# Side-chain replacements in a minibinder for transcription-repair-coupling factor

Target, from the transcription-repair-coupling factor of Enterococcus sp.: MEIDLGVDAYLPDTYVSDQRQKIEIYKRIRELESQEMLDELEDDLLDRFGEYPEEVAHLLTVGQLKMDGDRALLETMRKQQETVIFTLSKVGTKRYSVEQLFEALSETTLKAGLGVEKEKMVIRLTIPKTMSEAVWLLEIQRFVKALRQQKYLSV

Starting binder, 66 residues: QEASEEFLENFEEAKEEFEEALKNSDSYVIEFDIKEYKDPEELAMLKEIFADFIEKAFDLAEKKNQ

The site combines an exposed target strand, Ala112 to Glu117, with a neighboring helix bearing Val98, Glu99, Phe102 and Leu105. The binder's first strand pairs with the target strand through backbone hydrogen bonds, while its second helix reaches from Phe102 to the loop at Glu119. Throughout, residues numbered above 66 are the target's.

All structures and binding outcomes here come from computation, not experiment.

## E31A and L46Y

Binder Glu31 rests against target Gly113, and Leu46 against Phe102. With both replaced, the mutant is predicted to bind worse than the starting design. It has no reliable modelled pose, so contacts cannot explain the loss.

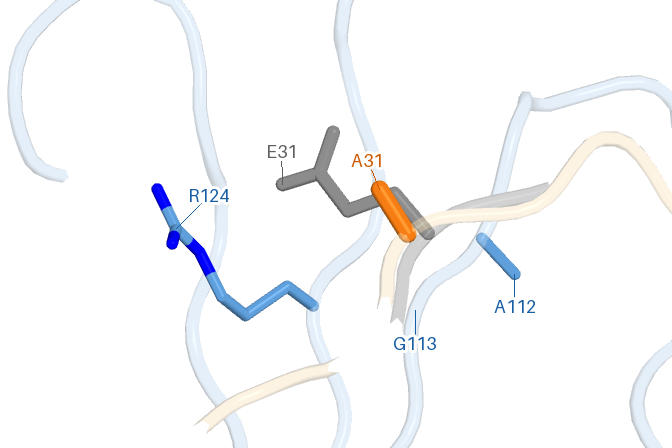
E31A beside Ala112, Gly113 and Arg124, with the old side chain gray, the new one orange and target residues blue. These views use one predicted model apiece and draw its polar contacts as dashes; the description keeps to bonds found in a majority of the models.

## E31A, F50M and F58H

E31A recurs with replacements of Phe50, which contacts Phe102 and Leu114, and Phe58, which contacts Thr93, Val116, Glu119 and Met121. Predicted affinity is essentially unchanged.

Ala31 only grazes the strand, and Met50 keeps both partners. His58 instead hydrogen-bonds to the backbone of Thr93 and Tyr96, perhaps offsetting lost packing. The starting design remains the current lead.

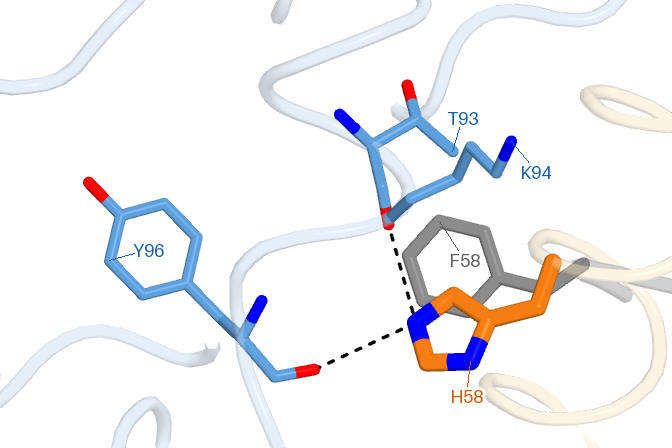
F58H near Thr93, Lys94 and Tyr96, with the old binder superimposed on the new pose.

## D26W and L43V

Asp26 shares a backbone hydrogen bond with target Lys118, and Leu43 helps cover Phe102. This mutant underperforms in silico. No dependable complex emerges, leaving it unclear whether the added bulk or the shortened side chain matters.

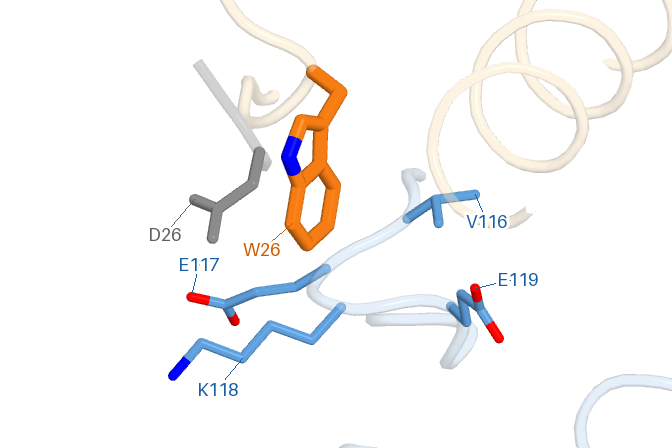
D26W near target Val116 to Glu119, with the mutant superimposed on the earlier pose.

## S27V and A61S

Ser27 lies against target Glu117, while Ala61 just brushes Glu119. The calculation shows no real preference between this mutant and the current lead, which stays.

Val27 retains its contact, and Ser61 hydrogen-bonds to the Glu119 backbone. Asp26 loses its bond to Lys118, however, so gains and losses may cancel.

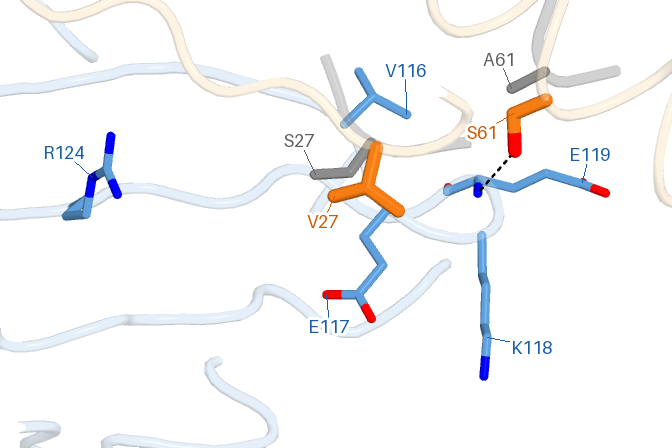
S27V and A61S alongside target Val116 to Glu119 and Arg124.

## S27W, I34V and F50Y

These replacements affect Ser27 beside Glu117, Ile34 against Leu105 and Ser106, and Phe50 against Phe102 and Leu114. The mutant is less likely to bind, by the model, and its placement is uncertain. A tyrosine hydroxyl could be costly on a nonpolar patch, but the three effects cannot be separated.

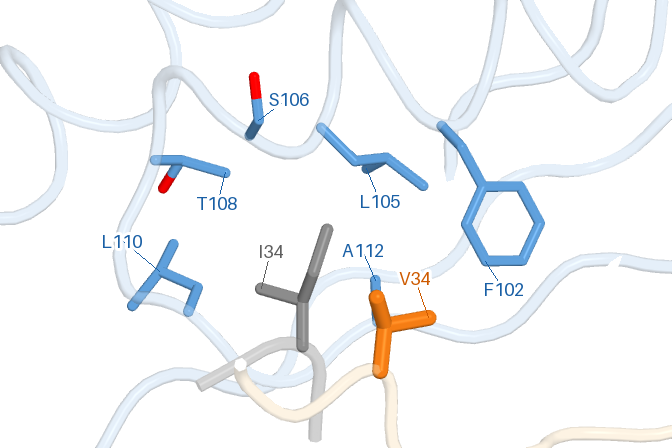
I34V near target Phe102, Leu105 and Ser106.

## Y28L, A51L and I54H

Tyr28 pairs through its backbone with target Val116, Ala51 touches Val98, and Ile54 covers Gly115 and Val116. The calculation disfavors the combination and yields no trustworthy pose. Crowding at 51 or burial of a polar ring at 54 is possible, though neither is demonstrated.

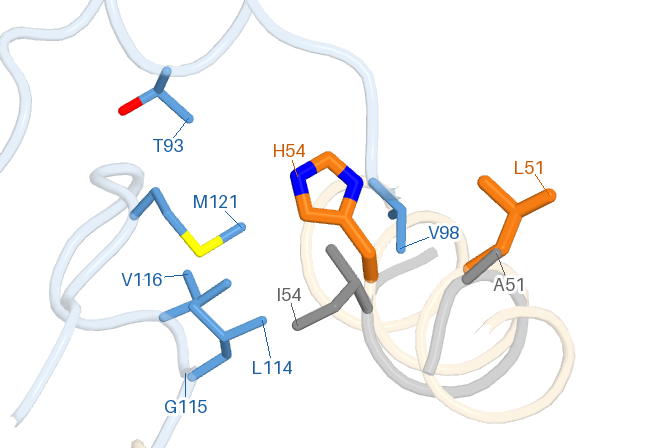
I54H and A51L facing Val98, Leu114, Gly115 and Val116.

## A57E and F58H

Ala57 sits on target Val116, next to Phe58 and its patch around Thr93 and Met121. Predicted affinity decreases, and the model cannot settle on a complex. Because His58 was tolerated in another combination, suspicion falls on Glu57, which would bring a charge beside nonpolar Val116.

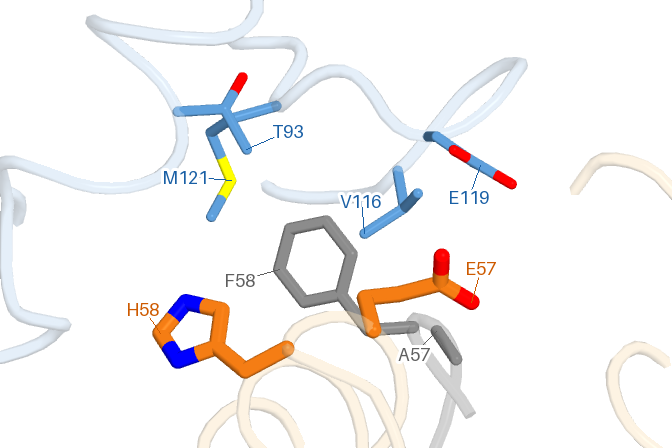
F58H and A57E near Thr93, Val116, Glu119 and Met121, with the mutant superimposed on the earlier pose.

## E31Y and F50V

Glu31 contacts only target Gly113, while Phe50 meets Phe102 and Leu114. The mutant is predicted to bind far better and becomes the current lead.

Tyr31 still covers Gly113 but also lies against Arg124 and hydrogen-bonds to it. Glycine, lacking a side chain, plausibly leaves room for the ring. Val50 keeps both old partners and adds Val98, while Ile34 reaches Phe102 and Ile54 reaches Leu114. A smaller residue at 50 may let the surfaces nest more closely, although neither replacement can be credited alone.

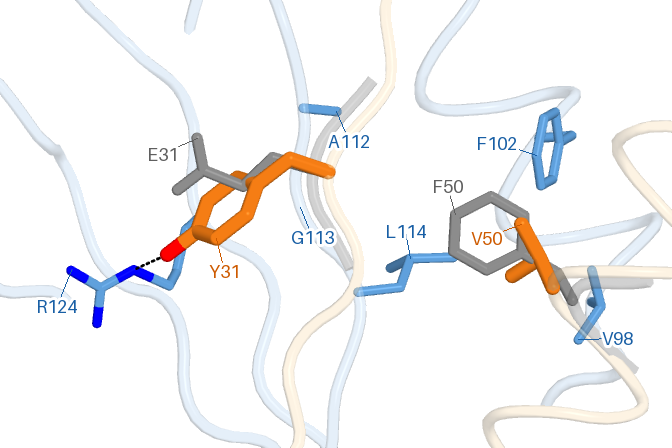
F50V and E31Y with Val98, Phe102, Gly113, Leu114 and Arg124.

## K47E, A57V and A61V

Lys47 forms a salt bridge with target Glu99 and leans on Phe102. Ala57 and Ala61 touch Val116 and Glu119, respectively. The mutant underperforms the current lead in silico.

Both valines keep those contacts, but Glu47 retains only Phe102. Exchanging an attraction to Glu99 for a like charge is a likely contributor.

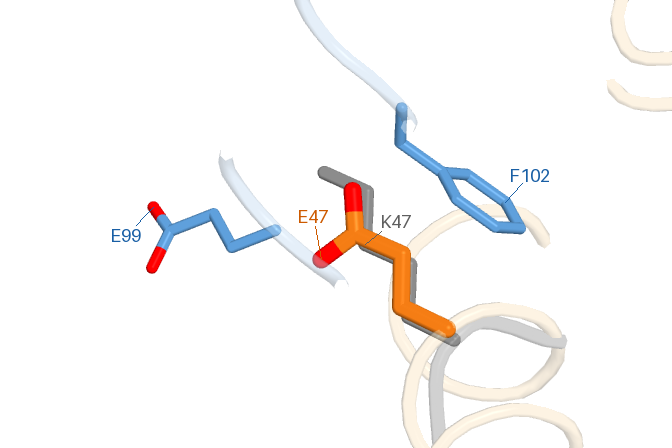
K47E beside target Glu99 and Phe102.

## A57V and A61H

The same two alanines, facing Val116 and Glu119, are replaced with Lys47 left intact. By the model, this mutant is less likely to bind.

Val57 stays on Val116, His61 contacts Val116 rather than Glu119, and Phe58 loses Met121. Larger side chains may disturb the seating of this end of the helix.

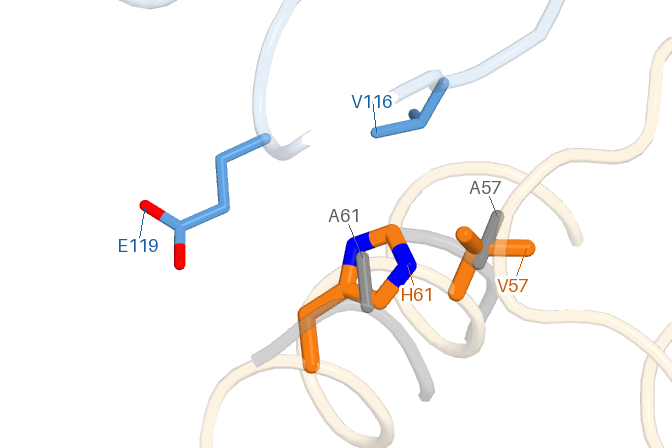
A61H and A57V near target Val116 and Glu119.

## V29I, I30L and A61S

Val29 spans target Gly113 to Gly115 and Arg124, Ile30 pairs with the Leu114 backbone, and Ala61 touches Glu119. Predicted affinity increases, and all three replacements enter the current lead.

The longer Ile29 gives up Leu114 but reaches Val122, Leu30 preserves the strand pairing, and Ser61 bonds to the Glu119 backbone. Wider nonpolar coverage and the extra hydrogen bond may both help, though A61S brought no net gain when paired with S27V.

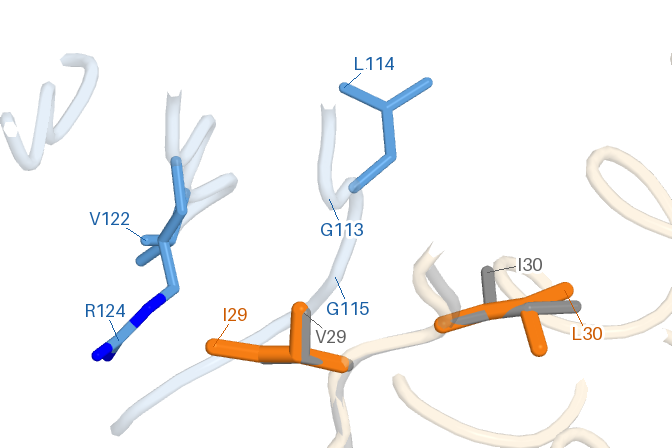
V29I and I30L against Gly113, Leu114, Gly115, Val122 and Arg124.

## S27T, A44S and M45A

Ser27 touches target Glu117, whereas Ala44 and Met45 have no persistent target partner. The mutant is predicted to bind about as well as the current lead and is not adopted.

Residues 44 and 45 stay out of contact. Thr27 gains a hydrogen bond to Glu117, which may be worth little where water competes for it.

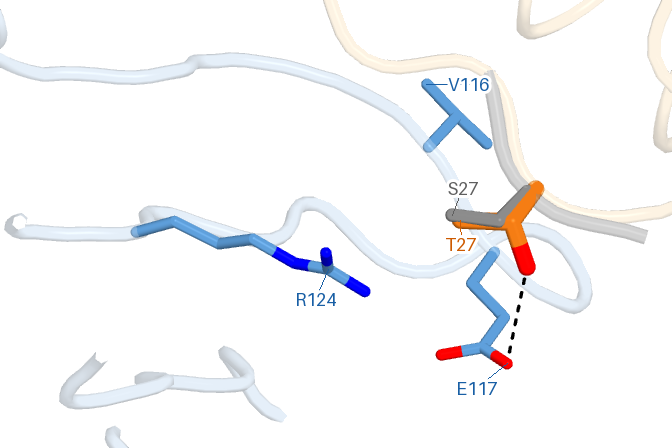
S27T near target Val116, Glu117 and Arg124.

## S27V and F58M

Ser27 adjoins Glu117, and Phe58 now rests on Thr93, Val116 and Met121. This pair of replacements is strongly disfavored by the calculation.

Val27 keeps Glu117, but Met58 touches Val116 and Glu119 and loses Thr93 and Met121. Since Val27 was tolerated earlier, the likelier cause is that a flexible chain fills this patch less well than a ring.

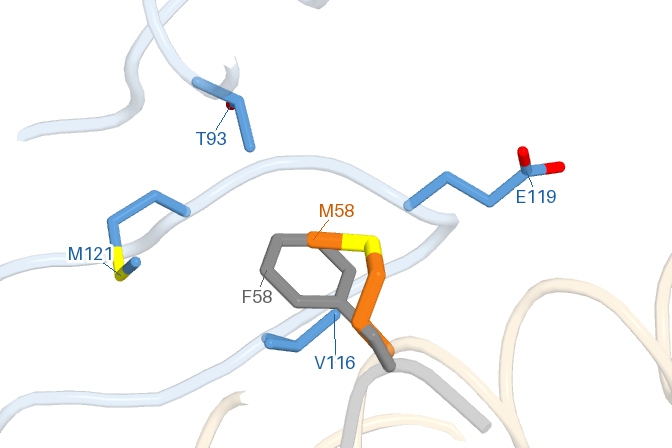
F58M among Thr93, Val116, Glu119 and Met121.

## E13K and I54L

Glu13, in the binder's first helix, makes no lasting target contact, while Ile54 covers Leu114, Gly115 and Met121. Predicted affinity holds about level, so the current lead stands.

Lys13 likewise has no partner, and Leu54 keeps all three, although Val50 loses Val98. Either isomer appears to suit position 54.

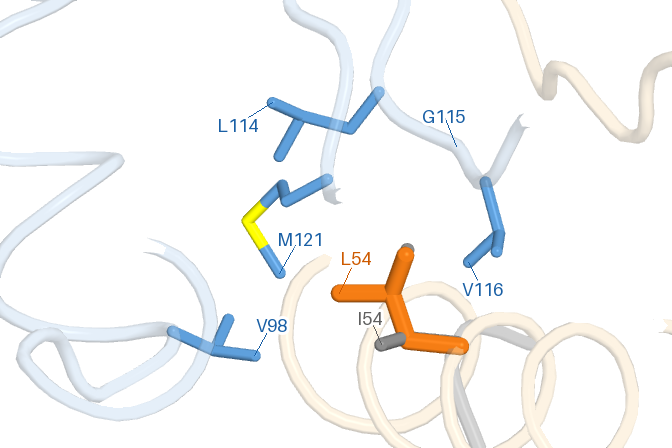
I54L facing target Leu114, Gly115 and Met121.

## S27H and F58V

Ser27, beside Glu117, and Phe58, on Thr93, Val116 and Met121, receive different replacements. The mutant is predicted to bind worse.

His27 still meets Glu117, but Val58 reaches only Val116. Tyr28 also loses its backbone bond to Val116, and Tyr31 its packing against Arg124. New contacts, including a salt bridge from binder Glu62 to Lys94, apparently do not compensate.

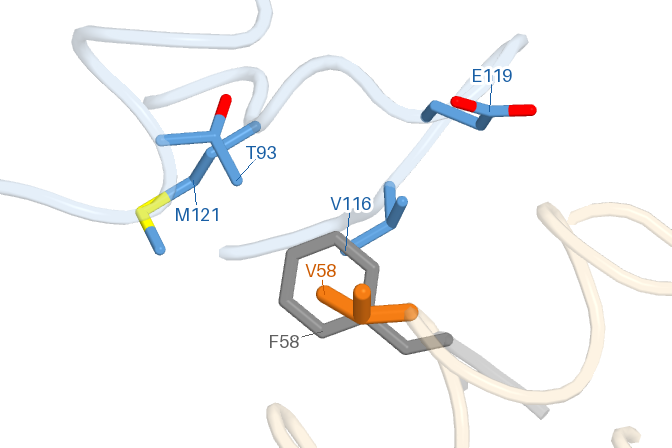
F58V near Thr93, Val116, Glu119 and Met121.

## V50W, A57W and S61H

Val50 contacts Val98, Phe102 and Leu114, Ala57 touches Val116, and Ser61 bonds to the Glu119 backbone. With rings at all three positions, predicted affinity decreases sharply.

Trp50 adds Gly115, and Trp57 hydrogen-bonds to the Lys118 backbone. Yet His61 loses the bond to Glu119, and Ile54 leaves Leu114 and Gly115. The bulk probably props the helix away from the target strand despite the new contacts.

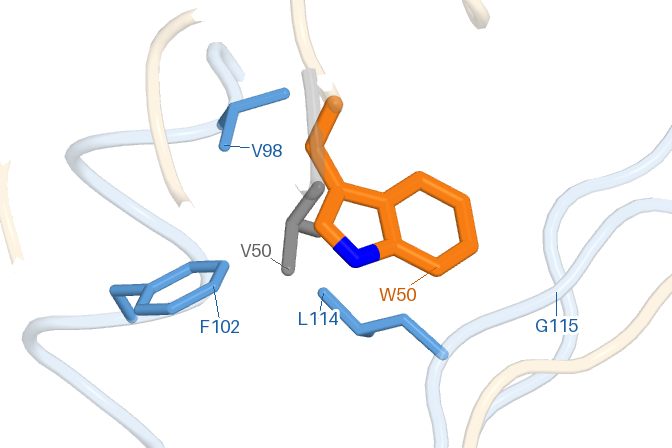
V50W beside Val98, Phe102, Leu114 and Gly115.

## S27T, A51S and I54L

Ser27 touches Glu117, Ala51 meets Val98, and Ile54 covers Leu114, Gly115 and Met121. In silico, the mutant performs much like the current lead, which is retained.

Thr27 again bonds to Glu117, while Ser51 scarcely reaches Val98 and Leu54 loses Leu114. These small shifts may balance out.

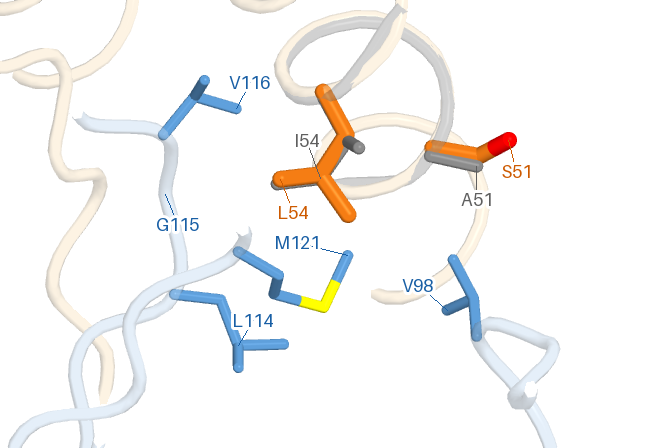
I54L and A51S near Val98, Leu114, Gly115 and Met121.

## The resulting design

The best design carries V29I, I30L, E31Y, F50V and A61S. It is predicted to bind far better than the starting design, with a confidently modelled interface.

Final sequence: QEASEEFLENFEEAKEEFEEALKNSDSYILYFDIKEYKDPEELAMLKEIVADFIEKAFDLSEKKNQ

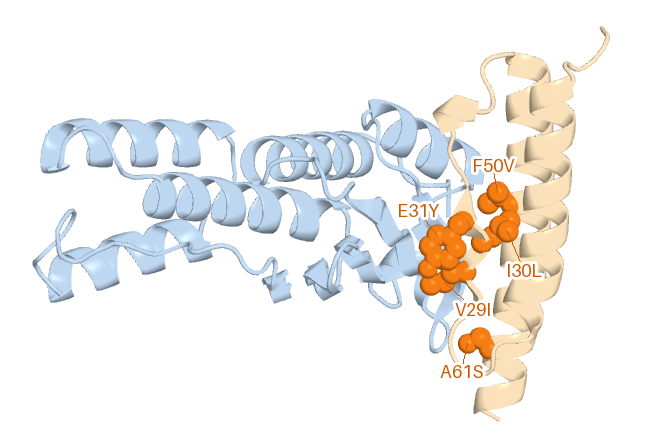
The final complex, with the target pale blue, the binder pale orange and the replaced side chains as orange spheres.

## What the predictions favor for this target

The predictions favor a binder strand whose residues 28, 30 and 32 pair with the backbone of target Val116, Leu114 and Ala112. Above that strand, isoleucine at 29 reaches Val122, and tyrosine at 31 covers Gly113 and bonds to Arg124.

Target Phe102 is best surrounded by nonpolar side chains: Phe32, Ile34, Leu43, Leu46 and a compact valine at 50. Along the binder helix, the calculation favors lysine at 47 opposite Glu99, isoleucine or leucine at 54, and phenylalanine at 58 against Thr93, Val116 and Met121. Positions 57 and 61 appear to need small residues, with serine at 61 able to bond to the Glu119 backbone.

Disfavored mutants suggest avoiding a negative charge at 47, tyrosine or tryptophan at 50, larger residues at 57 and 61, methionine or valine at 58, and rings at 27. Because every mutant combines replacements, these preferences remain inferences about predicted binding.